# A nanobody against a TT1751-like protein from Agaricales

Target, the TT1751-like protein or one domain of it: MHNNAKQASTTPADLSTNPPSPTTTMSKSVTNFTGQLVTFTTSVPYAEVITRLETALHKETSSAKWFPAMRAAKSKEDVEKALHDIIGNDDFIYFLQLPMHWVNFFKPGTGSVIVYVIGNPVIAQTMMVEDIRVAFNIPPRILVVGKENGQGTEIHYHLPSAVYAIDDNPALKTAALILDEKLEAFIRKITAESSM

Starting nanobody: QVQLQESGGGLVQAGGSLRLSCAASAALSRLVEMGWYRQAPGKERAAAAAALSSGRTYAADSVKGRFTISRDNAKNTVYLQMNSLKPEDTAVYYCAAVGYYSWGKYYWGQGTQVTVSS

Structure prediction before any mutation:
């Protein structure tokens, strides 16, 4: 049999008999995990805790320089340099804050309430390269609450290892545990009571 | 700048025990984490166990209950007690540490061979 069909076999059948596999259109999945909420309670007044926190985060310099430096950055080295220029060898930089004082308009007596978003992109990438979903929680959110009648301060945060390492990934788990230690040390420093 | 020196590797029969030591050139109070990674032939280096400055410990599921990590702050040394050893534990074991002033960078020892014969 002479096969002249090679030239004629670019047929509509290739287009009509094998529709493209549908891409996934929309889907939802749910992963359950157990989080841990860490709470520090201190007699240090709220305003002092805020001052210590903002100083330790280099807020004034960071507010001026961080986002412009990130828009200009073109390499890992640019990111590292920008961080060192702002925070030296400290672990955490200030990103933003969310004032929550308005809750007192709905529930008087709640006290002073604010959330800080802090982090370090060089630390963060050690975890984000393992699971990009970490990016949602990796800037730790630090809730600071002044106790009623000015009687000290509470700081709350979700434990990084409990909310980042959802899947069994040892590299992610160990990196998140290191962040747990660094964050705890940072919070202990800003909540430290004098003359204990 | 932190130097790590492992010792205690060797050949052991399945079911046996070994104790690894890792001495650090810096006080353990300057280290947020110190522990052990292992690399089996043809595999990537993976965390086996770690001790954190808070006293918390981590152990991979494959070694949990068999490996115990401990520290001696006076000697700047971390120990890995490995019990009920299996042939699958055969690997080069690396001591590793992270300092408080590093951003996720590890210091590594040269490694010590552990071989578990069947």
């Amino acid at each position: 049999m002479h096969n002249n069909a090679k030239q004629a076999s670019t047929t509509p059948a290739d287009l009509s008999t094998n529709p493209p596999s549908p891409t996934t259109t929309m889907s939802k999945s749910v992963t359950n995990f157990t989080g841990q909420l860490v709470t520090f309670t201190t007699s240090v007044p709220y305003a002092e805790v805020i001052t210590r926190l903002e100083t330790a985060l280099h807020k004034e310099t960071s507010s001026a320089k961080w986002f412009p430096a990130m828009r200009a950055a073109k390499s890992k080295e640019d990111v590292e340099k920008a961080l060192h220029d702002i925070i030296g060898n400290d672990d955490f930089i200030y990103f933003l804050q969310l004032p929550m004082h308005w809750v007192n308009f709905f529930k008087p007596g709640t006290g002073s309430v604010i959330v800080y978003v802090i982090g370090n992109p060089v630390i963060a990438q050690t975890m984000m390269v393992e699971d990009i979903r970490v990016a949602f929680n990796i800037p730790p959110r630090i809730l600071v609450v002044g106790k009623e009648n000015g009687q000290g301060t509470e700081i709350h945060y979700h434990l990084p290892s409990a909310v980042y390492a959802i899947d069994d990934n040892p590299a992610l788990k160990t990196a998140a545990l290191i962040l747990d230690e660094k964050l705890e040390a940072f919070i202990r420093k800003i909540t430290a009571e004098s003359s204990m | 700048q932190v130097q790590l020196q492992e010792s205690g590797g060797g050949l052991v029969q399945a079911g046996g025990s070994l104790r690894l030591s890792c001495a650090a050139s810096a006080a353990l109070s300057r280290l947020v984490e110190m522990g052990w990674y292992r690399q089996a032939p043809g595999k990537e280096r993976a965390a086996a166990a770690a001790a954190l400055s808070s006293g918390r410990t981590y152990a991979a599921d494959s070694v949990k209950g068999r490996f115990t990590i401990s520290r001696d702050n006076a000697k700047n040394t971390v120990y890995l007690q490995m019990n009920s050893l299996k042939p699958e534990d055969t690997a080069v074991y690396y001591c590793a540490a992270v300092g408080y002033y590093s951003w996720g960078k590890y210091y590594w020892g040269q490694g010590t061979q552990v071989t578990v014969s069947s």

The site had two main parts: a target helix carrying L177 and I178 beside the charged D180, E181 and K182, and a patch around L83, H84, I87 and V122, bordered by the loop from G88 to D91. The nanobody met the helix largely through CDR1 and CDR2, while CDR3 touched both parts. Residues are numbered sequentially along each chain, not by an antibody convention.

All structures and outcomes described here are computed predictions, plausible but unverified by experiment.

## 1. S53K

Introduced into the starting design, S53K produced a loss in predicted binding. S53, in CDR2, had formed a hydrogen bond with target E181. Although lysine could in principle pair with glutamate, the variant could not be placed reliably on the target, so the cause remained uncertain. Serine was kept.

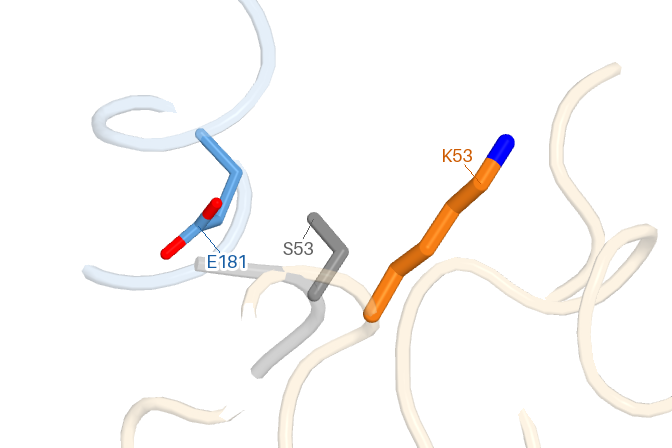
S53K beside target E181, with the old side chain gray, the new one orange and the target blue. In every panel, a dashed line is a polar contact in that particular model; the description keeps to bonds found in a majority of the models.

## 2. Y58I/S102E

The model indicated that Y58I/S102E weakened the interface. Y58, in CDR2, had rested against target K173, T174 and L177, while the backbone of S102, in CDR3, had hydrogen-bonded to target K182. No dependable arrangement emerged for the variant, and the loss could not be assigned to either mutation. Both were discarded.

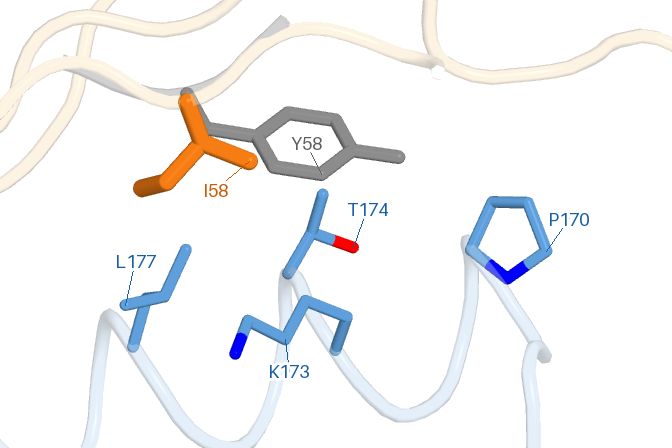
Y58I, laid onto the earlier design's pose, with target P170, K173, T174 and L177.

## 3. E33M

E33M appeared beneficial to predicted binding. This CDR1 position lay against target I178 both before and after the mutation. Methionine probably suited that hydrophobic neighbor better, since it can cover an isoleucine without the cost of drawing a charge out of water. E33M was carried forward.

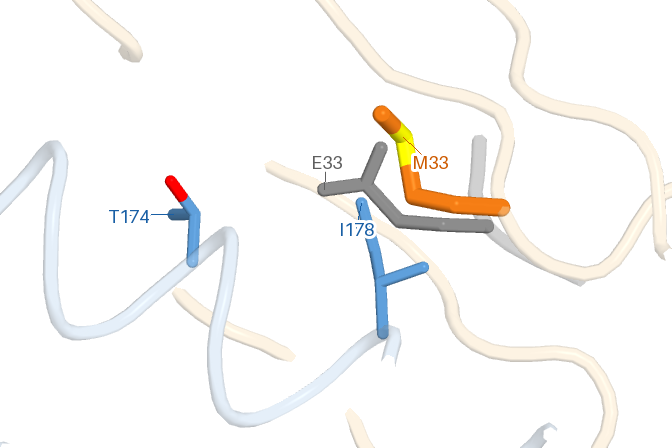
E33M with target T174 and I178.

## 4. W103K

Incorporating W103K was predicted to reduce affinity relative to the best design so far. The CDR3 tryptophan had contacted target L83, H84, I87, N89, N120, V122 and I123, and hydrogen-bonded to the backbone of D90. Lysine offered only hydrogen bonds to target H84 and the backbone of G88. These apparently could not replace a broad ring on a partly hydrophobic patch, and tryptophan stayed.

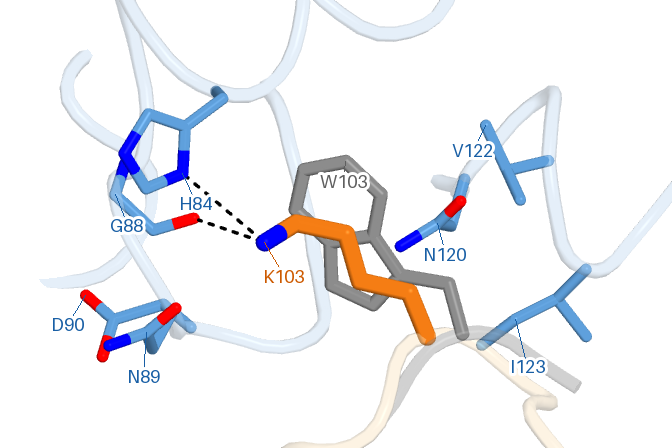
W103K with target H84, G88, N89, D90, N120, V122 and I123.

## 5. R56M/Y100A

In the best design so far, R56M/Y100A produced a loss in computed binding. R56, in CDR2, had formed salt bridges with target D180 and E181, whereas methionine only grazed E181. In CDR3, A100 kept the backbone hydrogen bond to target K182 but lost tyrosine's packing against K182 and A185.

Elsewhere, binder S53 and the backbone of S54 lost hydrogen bonds to target E181, and binder W103 left target N89, though framework Y37 gained a hydrogen bond to target T174. Lost charge pairing or lost packing could each explain the result. Neither mutation was kept.

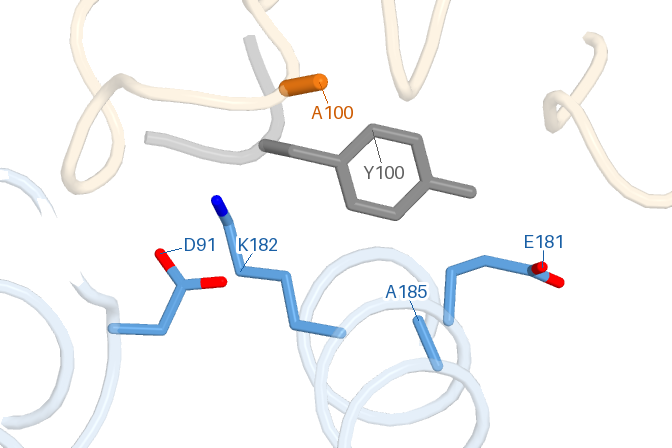
Y100A with target D91, E181, K182 and A185.

## 6. Y58L

According to the model, Y58L greatly weakened the interface. The tyrosine had spanned target K173, T174 and L177, and the leucine variant had no trustworthy placement. Hydrophobic character alone therefore seemed insufficient, and the ring's breadth or its hydroxyl may have mattered, consistent with the earlier variant containing Y58I. Tyrosine was retained.

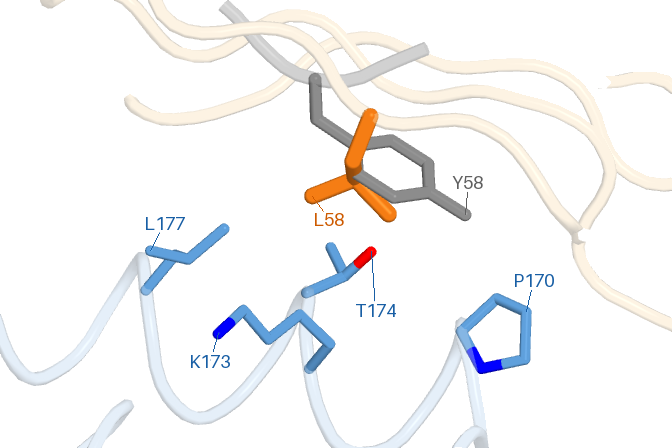
Y58L with target P170, K173, T174 and L177.

## 7. S54N

S54N appeared detrimental to modelled binding. This CDR2 serine had hydrogen-bonded to target E181 through both backbone and side chain. Asparagine preserved the backbone bond, but its side chain merely leaned on E181. Binder Y58 also lost contact with target T174, as did binder W103 with target N89. The short hydroxyl probably had the better geometry for the carboxylate, and serine stayed.

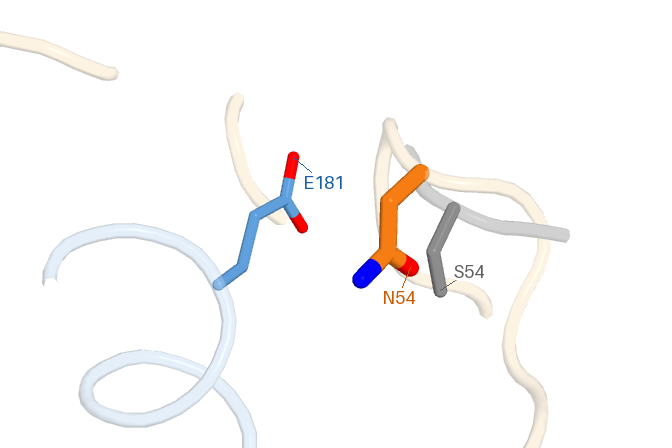
S54N with target E181.

## 8. Y101G

Incorporating Y101G was predicted to boost affinity greatly. The CDR3 tyrosine had pressed against target N89 and D90, while glycine instead made a backbone hydrogen bond to target D91. Removing the ring plausibly let the main chain settle against the target loop. The gain came even though binder Y100 lost its backbone bond to target K182 and binder W103 lost contact with target N89. Y101G joined E33M in the best design so far.

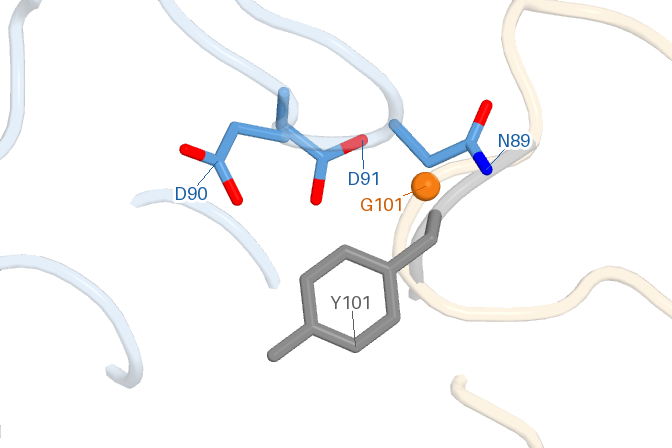
Y101G with target N89, D90 and D91.

## 9. G104N

Added to the best design so far, G104N produced no net change in predicted binding. The CDR3 glycine had scarcely reached target T126. Asparagine contacted target I123 and hydrogen-bonded to T126 and K182, but binder S102 lost its backbone bond to K182 and binder W103 lost its contact with I123. The new interactions seemed only to replace old ones, and the variant was set aside.

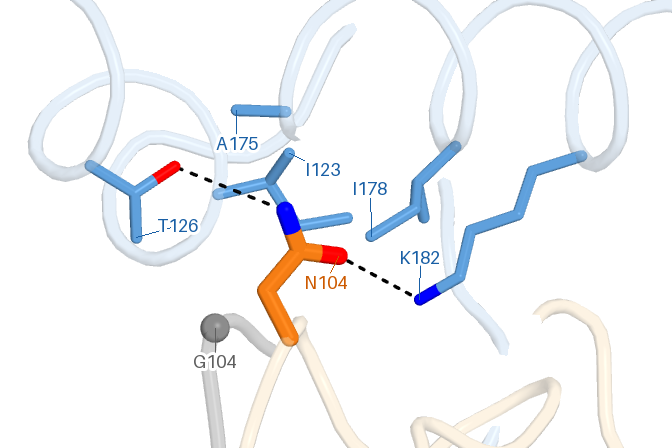
G104N with target I123, T126, A175, I178 and K182.

## 10. Y100L

In the model, Y100L left the interface about as strong as before. Leucine kept tyrosine's contact with target K182 but not with A185. Binder G99 gained a backbone hydrogen bond to K182, and binder Y106 met target I178 as binder V32 left it. An aromatic ring thus seemed dispensable at position 100, but with no gain, tyrosine remained.

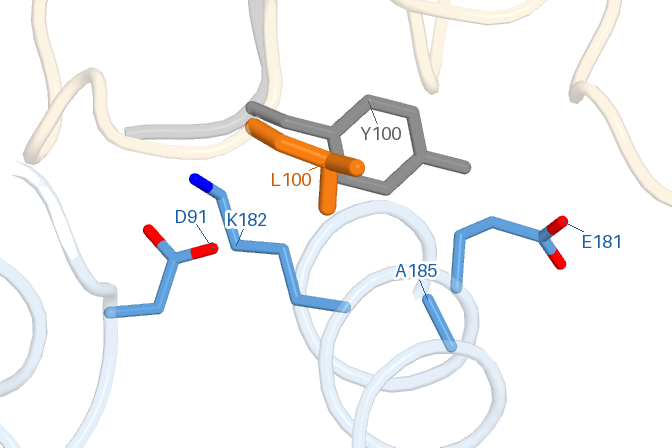
Y100L with target D91, E181, K182 and A185.

## 11. V32N

V32N appeared harmful to predicted binding. The CDR1 valine had touched target I178, E181 and K182. Asparagine kept the latter contacts and hydrogen-bonded to K182, but lost I178. Binder S53 and G99 also gained backbone bonds to target E181 and K182, respectively. The added polar contacts apparently did not repay the loss of a nonpolar side chain against the helix, and valine was kept.

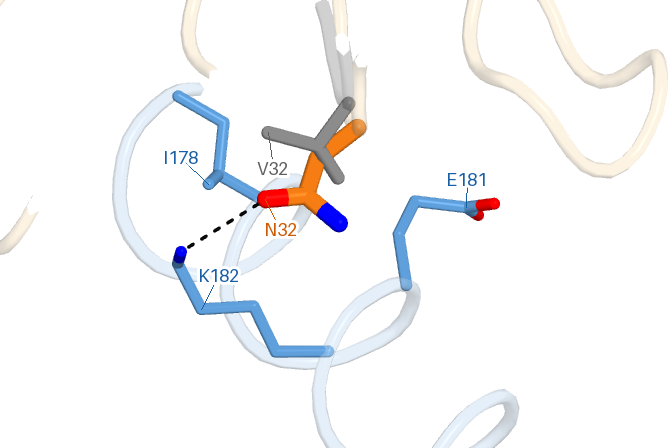
V32N with target I178, E181 and K182.

## 12. S102T

Incorporating S102T was predicted to leave affinity essentially unaltered. Serine and threonine both reached target K182 through a backbone hydrogen bond, which probably explains why an extra methyl group mattered little. The mutation was not adopted.

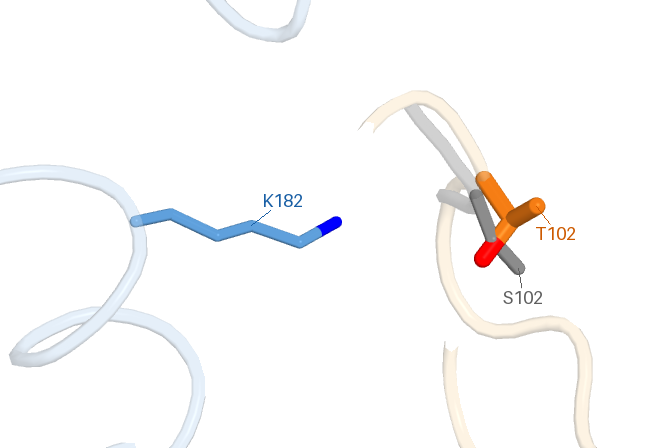
S102T with target K182.

## 13. L52K

Introduced into the best design so far, L52K produced a large loss in predicted binding. The CDR2 leucine had lain against target L177 and E181, and lysine retained only E181. Although binder M33 reached L177, binder R56 lost its salt bridge to target D180 and binder Y58 parted from target K173 and T174. A charge at this hydrophobic contact seemed to unsettle the surrounding CDR2, so leucine stayed.

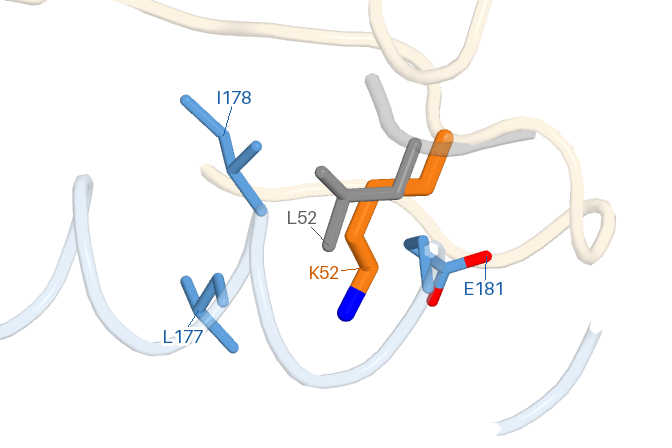
L52K with target L177, I178 and E181.

## 14. S102D

The model suggested that S102D left the interface intact. The backbone hydrogen bond to target K182 persisted, and aspartate formed no salt bridge with that lysine. As with threonine, the side chain seemed to contribute little, and the mutation was not carried forward.

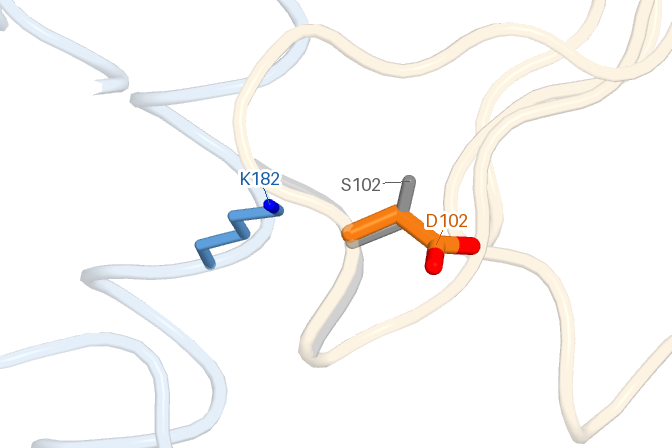
S102D with target K182.

## 15. L52A/W103R

L52A/W103R appeared strongly detrimental to computed binding. A52 still touched target L177 and E181. R103 hydrogen-bonded to target H84 and contacted V122, but lost the rest of tryptophan's packing and its bond to the D90 backbone.

Other contacts shifted: binder R56 replaced Y58 against target L177, binder Y58 and D61 hydrogen-bonded to target D168, and binder Y100 left target K182. Losing tryptophan probably contributed, given W103K, but neither mutation was tested alone. Both were dropped.

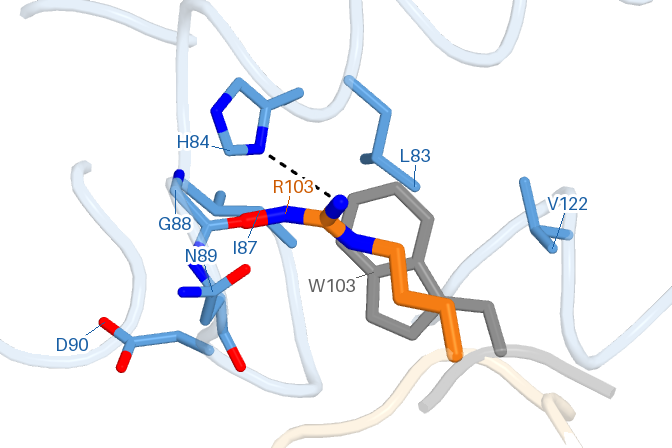
W103R with target L83, H84, I87, G88, N89, D90 and V122.

## 16. L52W

Incorporating L52W was predicted to reduce affinity sharply. Tryptophan kept leucine's contacts with target L177 and E181, added I178 and hydrogen-bonded to the L177 backbone. Yet binder Y58 lost target K173 and T174, just as with L52K. The larger ring may have made its contacts at its neighbor's expense, and leucine was retained.

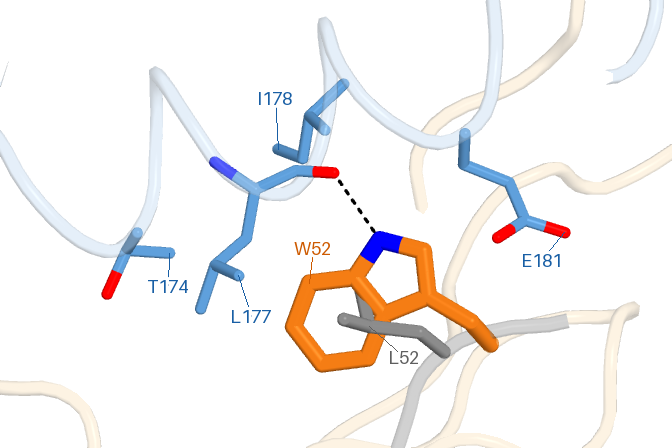
L52W with target T174, L177, I178 and E181.

## 17. S53G

Placed in the best design so far, S53G produced no net change in modelled binding. A backbone hydrogen bond to target E181 replaced the one from serine's side chain. Together with S53K, this suggested that small size mattered more here than the hydroxyl. Serine remained.

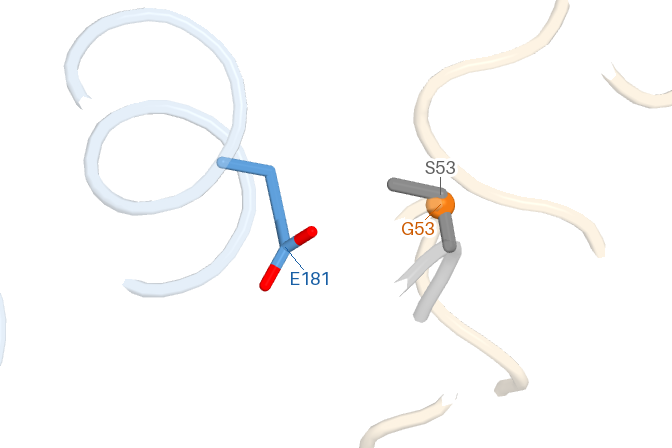
S53G with target E181.

## 18. S102G/G104N

The model indicated that S102G/G104N strengthened the interface. G102 exchanged serine's backbone bond to target K182 for one to the backbone of target N89, and N104 settled against target T126, which glycine had only brushed. Binder W103 left target I123 but gained contact with E80 and a hydrogen bond to the G88 backbone. Binder L52 replaced V32 against target I178.

Since G104N alone had been neutral, glycine at 102 may have helped either by itself or by letting the loop accommodate asparagine; S102G was not tested separately. Both mutations were kept.

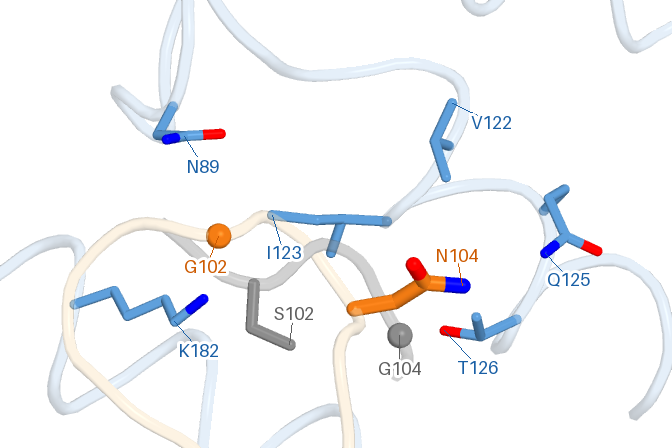
S102G/G104N with target N89, V122, I123, Q125, T126 and K182.

## The final design and what the target favored

The best design overall carried E33M/Y101G/S102G/G104N: QVQLQESGGGLVQAGGSLRLSCAASAALSRLVMMGWYRQAPGKERAAAAAALSSGRTYAADSVKGRFTISRDNAKNTVYLQMNSLKPEDTAVYYCAAVGYGGWNKYYWGQGTQVTVSS

Its predicted binding was far better than that of the starting nanobody, and its interface was modelled with confidence.

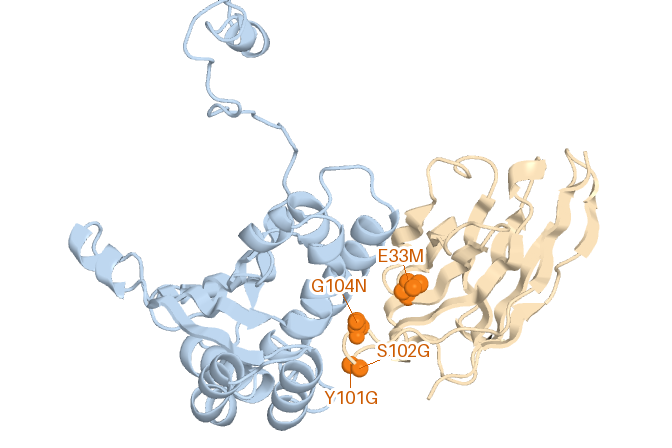
The whole final complex, with the target pale blue, the binder pale orange and the side chains that differ from the start as orange spheres.

Along the target helix, the predictions favored nonpolar side chains of moderate size at binder positions 32, 33 and 52, namely valine, methionine and leucine, together with tyrosine at 58. Target E181 was best served by small hydrogen-bond donors: serine or glycine at binder position 53 and serine at 54. Binder R56 paired with target D180 and E181, although its contribution was never isolated.

In CDR3, the predictions favored tryptophan at 103 to cover the patch around target L83, I87 and V122. They also favored glycine at 101, and glycine at 102 combined with asparagine at 104, an arrangement that brought the binder's backbone to target D91 and N89. Position 100 tolerated leucine, and 102 tolerated threonine or aspartate.

The changes to avoid, by these predictions, were lysine or tryptophan at 52, lysine at 53, asparagine at 32 or 54, an aliphatic residue at 58 and a basic residue at 103. Added hydrogen bonds did not by themselves improve predicted binding, particularly where they came at the cost of packing along the helix.